The target is a HEAT repeat domain-containing protein from Mycobacteriales.

Target sequence: MPGRIWQTTPQRSVERECQGRGRIPFAEACCRMLDGDDSDPGLIVALGGPPGQALIDRGLPPHLRYWLRVWAARGLFWAWDDLALPQLIEAGEDEHWRVREWVGKIAGRYALPRTREVLERLVHDDVPRVRTAAVRALGVLGDD

Starting minibinder sequence: MESESESESSEEERIRKEAAPLLEKIKELYQEVGNEKQFKKFLKKVDKLLDKFLDSPVGQYVLAQFIKSLEDLKNKFKSQ

Predicted starting complex, target first:
Amino acid sequence: MPGRIWQTTPQRSVERECQGRGRIPFAEACCRMLDGDDSDPGLIVALGGPPGQALIDRGLPPHLRYWLRVWAARGLFWAWDDLALPQLIEAGEDEHWRVREWVGKIAGRYALPRTREVLERLVHDDVPRVRTAAVRALGVLGDD
Amino acid sequence: MESESESESSEEERIRKEAAPLLEKIKELYQEVGNEKQFKKFLKKVDKLLDKFLDSPVGQYVLAQFIKSLEDLKNKFKSQ
Repeated sequence: MPGRIWQTTPQRSVERECQGRGRIPFAEACCRMLDGDDSDPGLIVALGGPPGQALIDRGLPPHLRYWLRVWAARGLFWAWDDLALPQLIEAGEDEHWRVREWVGKIAGRYALPRTREVLERLVHDDVPRVRTAAVRALGVLGDD
Repeated sequence: MESESESESSEEERIRKEAAPLLEKIKELYQEVGNEKQFKKFLKKVDKLLDKFLDSPVGQYVLAQFIKSLEDLKNKFKSQ
């Protein structure tokens, strides 16, 4: 049976969810999910789309739970609030490289100067895409 | 249901067509899985396979299909 195609984009889905919850509550929910929370199925589906629904349907398998953190970071990429900054900085230490890549992308998109120390570590990350995102973000921040 | 408001019908077919070889590759990678350690390696290989596609509708579709089938795949080596 062919699966369902996501009828919107991640960006549009995030923006709609953020509009519905309000900017601060949305960022707080993303921070909780980035910190490992899995108790908000509406957010999981809004941020992850059909993959998110599939994870819920399969009981949130432990080996795939990192996708929730990845999608929470993607949510903050499209709908940022500065309250998320401490959690974003901690996400630079995430075990999964996709989360660390999003840290670099978010830091660059919003030109977050307080992420400089994290980015300086991430330019030495084991994963090339994480290094690339960190280098680009430092370029946006410029020299001190 | 089909709707003319869903003018992306041919786009959906393109996505499914492009996803098919990725899904087949995932099935091939699974052939070598016989225990939990190999399953974790398999998950990493699937993650890497999606690397170029994750931000695209193709990658989202493949990820969703993979997750839907995951429990069936896991059950084949469930013995500790």

All structures and binding outcomes here are computed predictions rather than measurements.

## Positions 67 and 70

What happens on mutating the binder's isoleucine 67 to glutamate and leucine 70 to tryptophan? Computed binding falls sharply, so the starting design remains the current lead. Both residues lie on helix 3, where Ile67 rests against target Pro51, Ala54 and Leu55, and Leu70 against target Pro61 and Leu64. The variant cannot be placed reliably. Charge on this nonpolar surface, extra bulk, or both may be responsible.

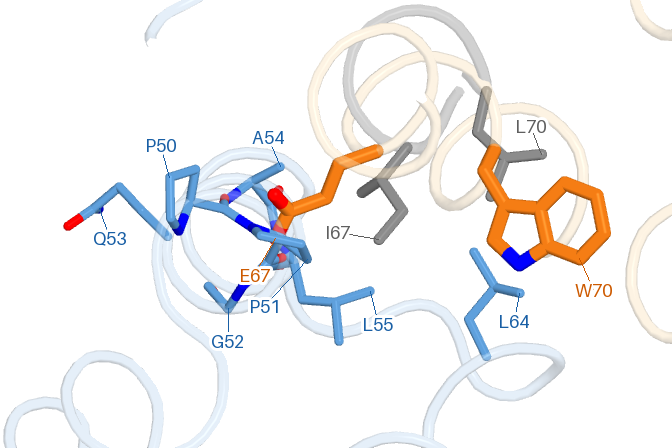
Isoleucine 67 to glutamate and leucine 70 to tryptophan, overlaid on the earlier pose near target Pro51 and Leu64, with old side chains gray, new ones orange and target residues blue. Here and below, any dashes link polar atoms that lie close in one sampled model; the text counts only contacts that most of the models share.

## Positions 16 and 66

How does the binder fare with arginine 16 to glutamate and phenylalanine 66 to isoleucine? It comes out behind in the prediction. On helix 1, Arg16 touches target Pro2 and Ile5 and hydrogen-bonds to the Gly3 backbone; Glu16 instead forms a salt bridge with target Arg4. Position 66 loses a marginal contact, and binder Glu12 and Gln65 lose hydrogen bonds. These losses may outweigh the new charge pairing.

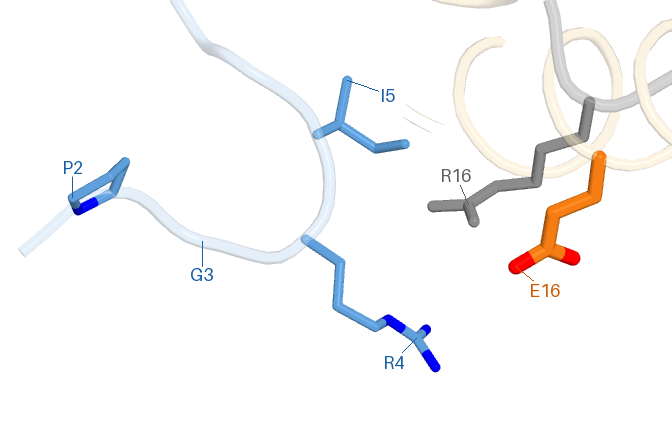
Arginine 16 to glutamate, beside target Pro2 through Ile5.

## Positions 43 and 70

What follows from leucine 43 to phenylalanine with leucine 70 to glycine? Computed binding goes down. On helix 2, Phe43 meets target His63 as leucine does, but Gly70 gives up leucine's nonpolar contacts and only grazes target Arg58. Lost packing and glycine's tendency to loosen helices are plausible causes.

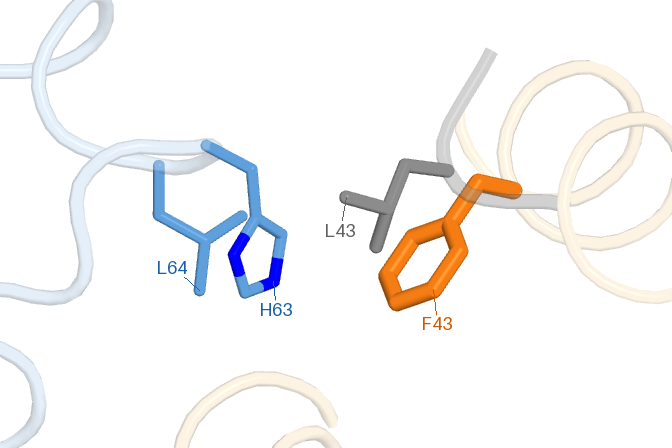
Leucine 43 to phenylalanine, near target His63 and Leu64.

## Positions 43 and 65

Does leucine 43 to methionine with glutamine 65 to glutamate make a difference? The pair is predicted to be tolerated, and the current lead stays. Met43 trades packing against target His63 for a brush with Leu64, while Glu65 loses the hydrogen bond to target Gly3. Those contacts may be dispensable, or offset by new links from binder Asp47 to target Trp97 and binder Asp55 to target Arg74.

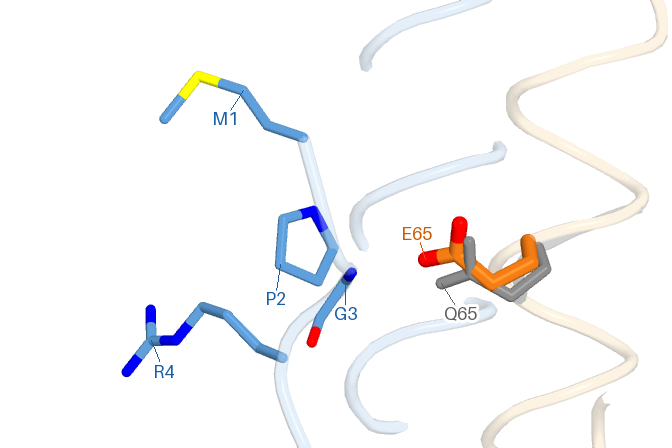
Glutamine 65 to glutamate, beside target Met1 through Arg4.

## Positions 63 and 67

How does helix 3 respond to leucine 63 to glutamate and isoleucine 67 to methionine? The pair is predicted to be severely damaging, leaving no dependable binding arrangement. In the current lead, Leu63 nestles against target Pro51 and Trp67. Burying a carboxylate between those rings is probably costly, although methionine may also fit less well than Ile67.

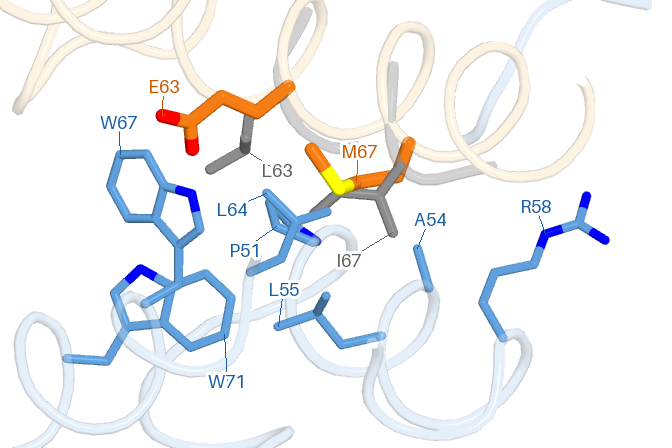
Leucine 63 to glutamate and isoleucine 67 to methionine, overlaid on the earlier pose near target Pro51, Leu55 and Trp67.

## Positions 61 and 63

What about tyrosine 61 to arginine with leucine 63 to asparagine? This variant finishes far behind in the prediction, with its placement uncertain. Binder Tyr61 normally lies against target Gly3 and Ile5 and hydrogen-bonds to the Gly3 backbone. Replacing its ring while making position 63 polar probably weakens two neighboring patches at once.

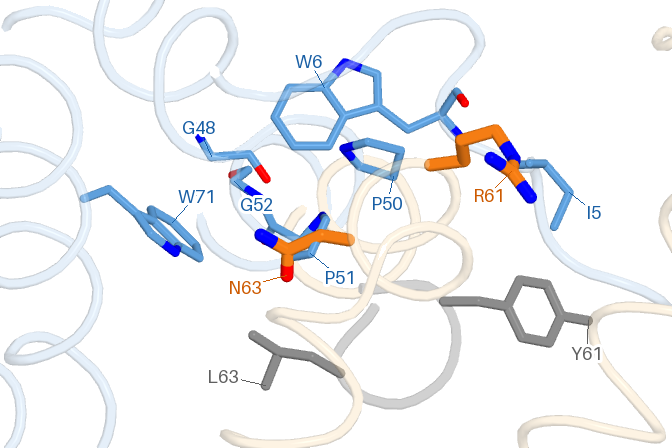
Tyrosine 61 to arginine and leucine 63 to asparagine, overlaid on the earlier pose near target Ile5 and Pro51.

## Positions 43 and 64

Where do leucine 43 to glycine and alanine 64 to glutamine leave the design? Its computed binding drops. Gly43 loses the contact with target His63, whereas Gln64 keeps alanine's contacts with target Pro50 and Pro51 and also reaches Gly3. Glycine may destabilize helix 2, or glutamine may crowd a spot suited to a small residue.

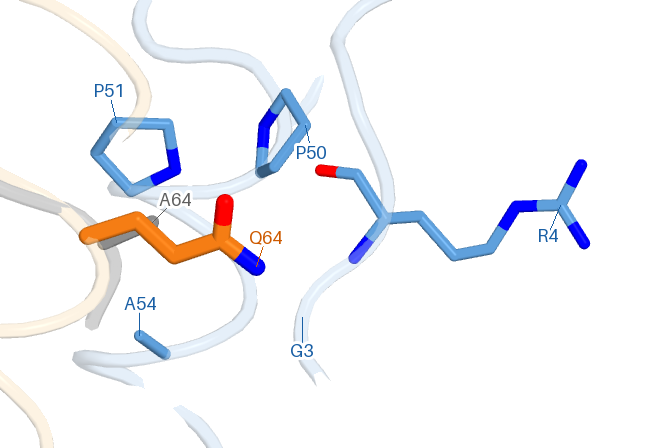
Alanine 64 to glutamine, near target Gly3, Pro50 and Pro51.

## Positions 36 and 61

What is the effect of glutamate 36 to asparagine with tyrosine 61 to leucine? Computed binding goes down steeply, and no trustworthy complex emerges. In the current lead, Glu36 on helix 2 hydrogen-bonds to target His63, which the shorter asparagine may not reach. Leu61 is nonpolar but lacks tyrosine's ring and hydroxyl, so greasiness alone may be insufficient beside target Gly3 and Ile5.

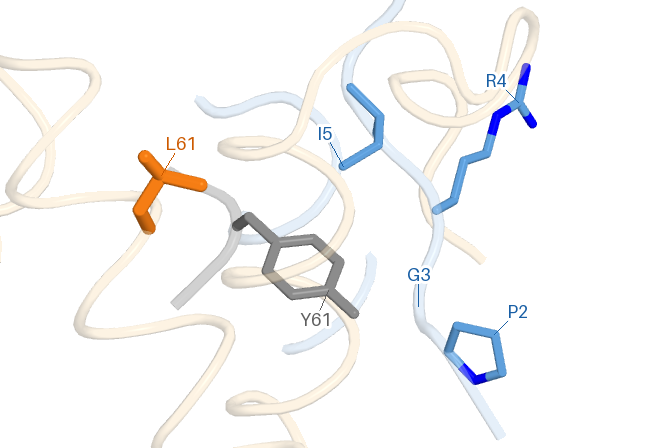
Tyrosine 61 to leucine, overlaid on the earlier pose beside target Pro2 through Ile5.

## Positions 15 and 43

How do isoleucine 15 to arginine and leucine 43 to serine perform? Together they are predicted to be highly damaging, and the binder finds no reliable position. Its Ile15 ordinarily contacts target Ile5, and its Leu43 covers target His63. Charged and polar replacements could undermine packing on helices 1 and 2 simultaneously.

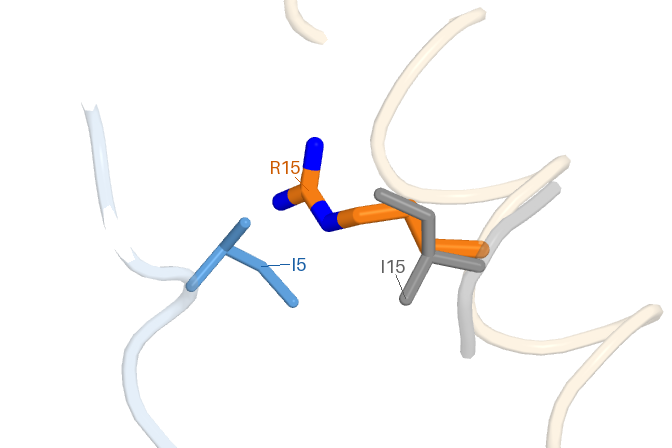
Isoleucine 15 to arginine, overlaid on the earlier pose beside target Ile5.

## Positions 68 and 71

What comes of lysine 68 to histidine and glutamate 71 to valine? Computed binding goes up, and both mutations enter the current lead. On helix 3, His68 retains lysine's backbone hydrogen bond to target Arg58 and adds packing and another hydrogen bond there. Val71 also leans on that arginine, whereas Glu71 has no lasting contact. Removing a positive charge near the arginine and covering its long side chain may both help. Binder Asp55 also pairs with target Arg74, though that salt bridge appears in losing variants too.

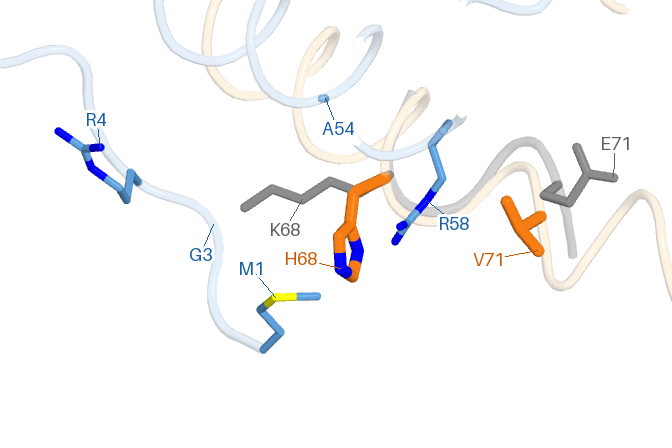
Lysine 68 to histidine and glutamate 71 to valine, near target Ala54 and Arg58.

## Positions 63 and 65

Does leucine 63 to isoleucine with glutamine 65 to arginine shift the balance? The variant falls behind the current lead in the prediction. Ile63 still touches target Pro51 but no longer Trp67, and Arg65 rests on target Gly3 without glutamine's hydrogen bond. Since an earlier variant tolerates losing that bond, side-chain shape at position 63 is the likelier explanation.

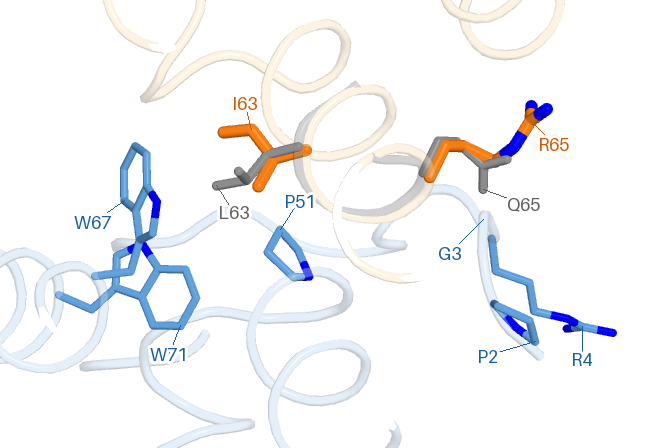
Leucine 63 to isoleucine and glutamine 65 to arginine, near target Gly3, Pro51 and Trp67.

## Positions 64 and 68

What do alanine 64 to proline and histidine 68 to glutamate do? They send computed binding far down, with no convincing placement on the target. Proline could distort helix 3 where Ala64 meets target Pro50 and Pro51. Glutamate might attract target Arg58, but it lacks histidine's ring for packing, and the two mutations' effects cannot be separated.

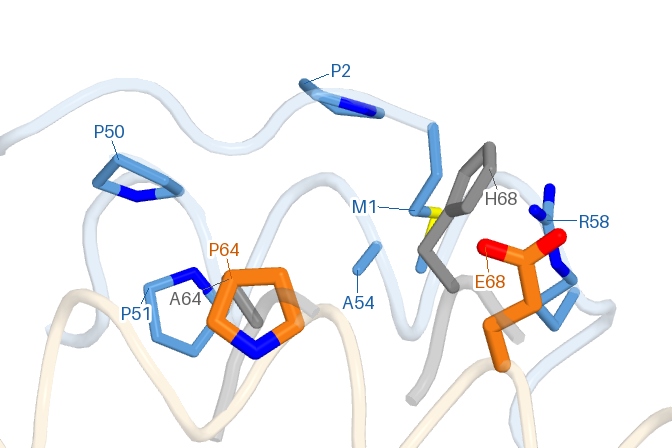
Alanine 64 to proline and histidine 68 to glutamate, near target Pro50, Pro51 and Arg58.

## Positions 54 and 75

How does the design take leucine 54 to aspartate and asparagine 75 to glutamate? The pair is predicted to be advantageous, and both mutations join the current lead. In the loop after helix 2, Leu54 lies against target Trp67 and Arg98; Asp54 instead makes salt bridges with target Arg98 and Arg129. Binder Asp51 loses its bridge to target Arg98, while binder Asp55 adds packing against target Arg74. Position 75 has no stable contact before or after, so matching the arginines' charge is the likelier source of the gain.

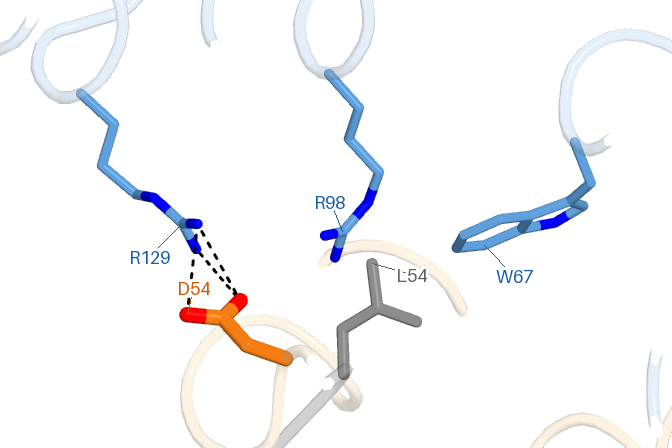
Leucine 54 to aspartate, near target Trp67, Arg98 and Arg129.

## Positions 8 and 12

What changes with glutamate 8 to lysine and glutamate 12 to aspartate? Computed binding stays about level, and neither mutation is kept. Lys8, in the binder's opening loop, merely skims target Gln7. The shorter Asp12 stays against target Ile5 but loses glutamate's hydrogen bond to Gln7, suggesting that bond is not essential.

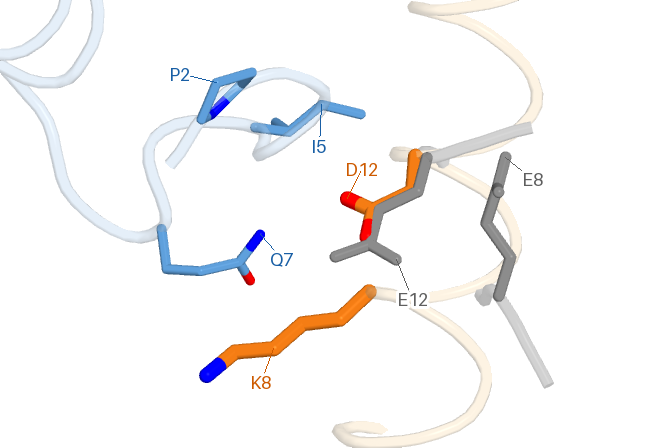
Glutamate 8 to lysine and glutamate 12 to aspartate, near target Ile5 and Gln7.

## Positions 8 and 65

Where does glutamate 8 to methionine with glutamine 65 to asparagine land? It comes out roughly even in the prediction and is not adopted. Met8 hardly reaches target Gln7. Gln65 now only brushes the target, whereas Asn65 touches target Pro2 and hydrogen-bonds to the Gly3 backbone. Binder Arg16 loses its own bond to that backbone, so the changes may cancel.

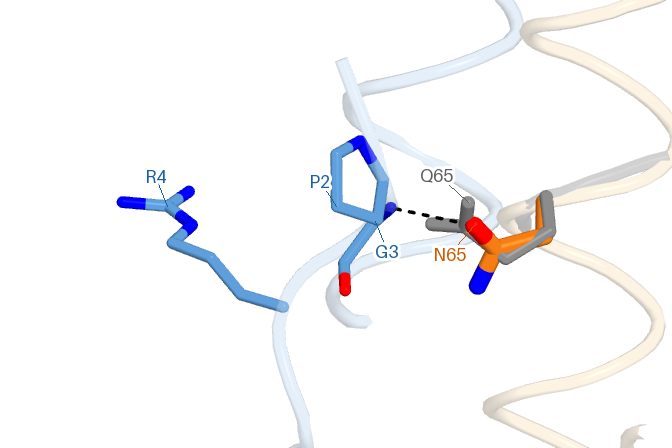
Glutamine 65 to asparagine, beside target Pro2, Gly3 and Arg4.

## Positions 8 and 29

What results from glutamate 8 to lysine with leucine 29 to glutamate? The mutations are predicted to be tolerated, leaving the current lead in place. Lys8 again only grazes target Gln7, and position 29 on helix 1 makes no persistent target contact with either side chain, which may explain the indifference.

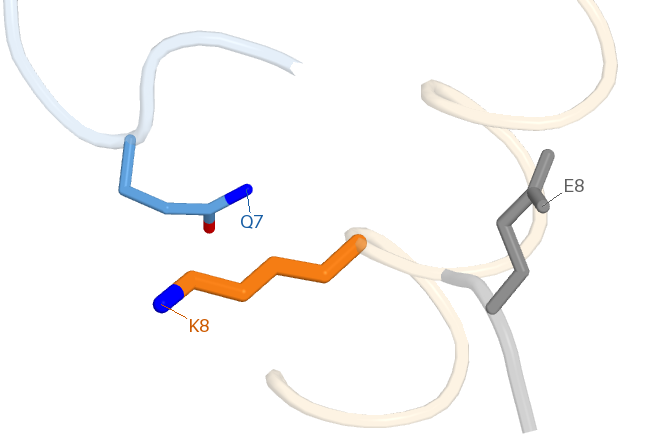
Glutamate 8 to lysine near target Gln7, with the old binder overlaid on the new pose.

## What the target wants

The best design carries Asp54, His68, Val71 and Glu75, and comes out far ahead of the start in the prediction, with a confidently modelled interface.

Final sequence: MESESESESSEEERIRKEAAPLLEKIKELYQEVGNEKQFKKFLKKVDKLLDKFDDSPVGQYVLAQFIHSLVDLKEKFKSQ

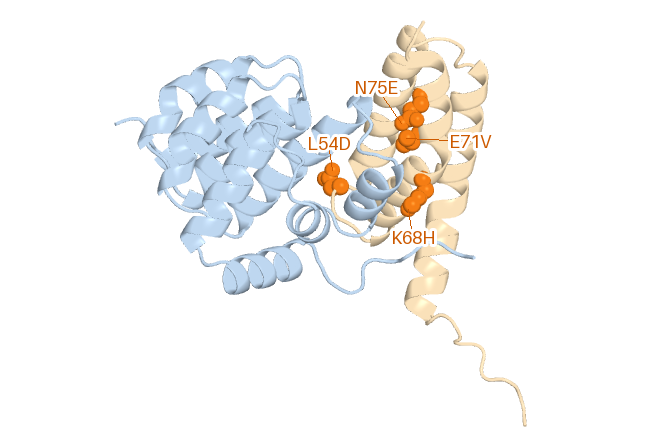
The final complex, with the target pale blue, the binder pale orange and side chains that differ from the start as orange spheres.

The predictions favor a nonpolar face on helix 3: Leu63, a small Ala64 and Ile67 against the target patch of Pro50, Pro51, Ala54, Leu55 and Trp67. Binder Val71 extends this face to target Arg58, while binder His68 ends up against target Ala54 and Asp57.

Along target residues 3 to 5, they favor the binder's aromatic Tyr61, nonpolar Ile15 and hydrogen-bonding Arg16. Opposite target Arg74, Arg98 and Arg129, they favor negative charge, supplied by binder Asp47, Asp51, Asp54 and Asp55.

They disfavor charged or polar replacements on the nonpolar patches, and glycine or proline in the contacting helices. Because every variant pairs two mutations, these preferences for individual positions remain inferences.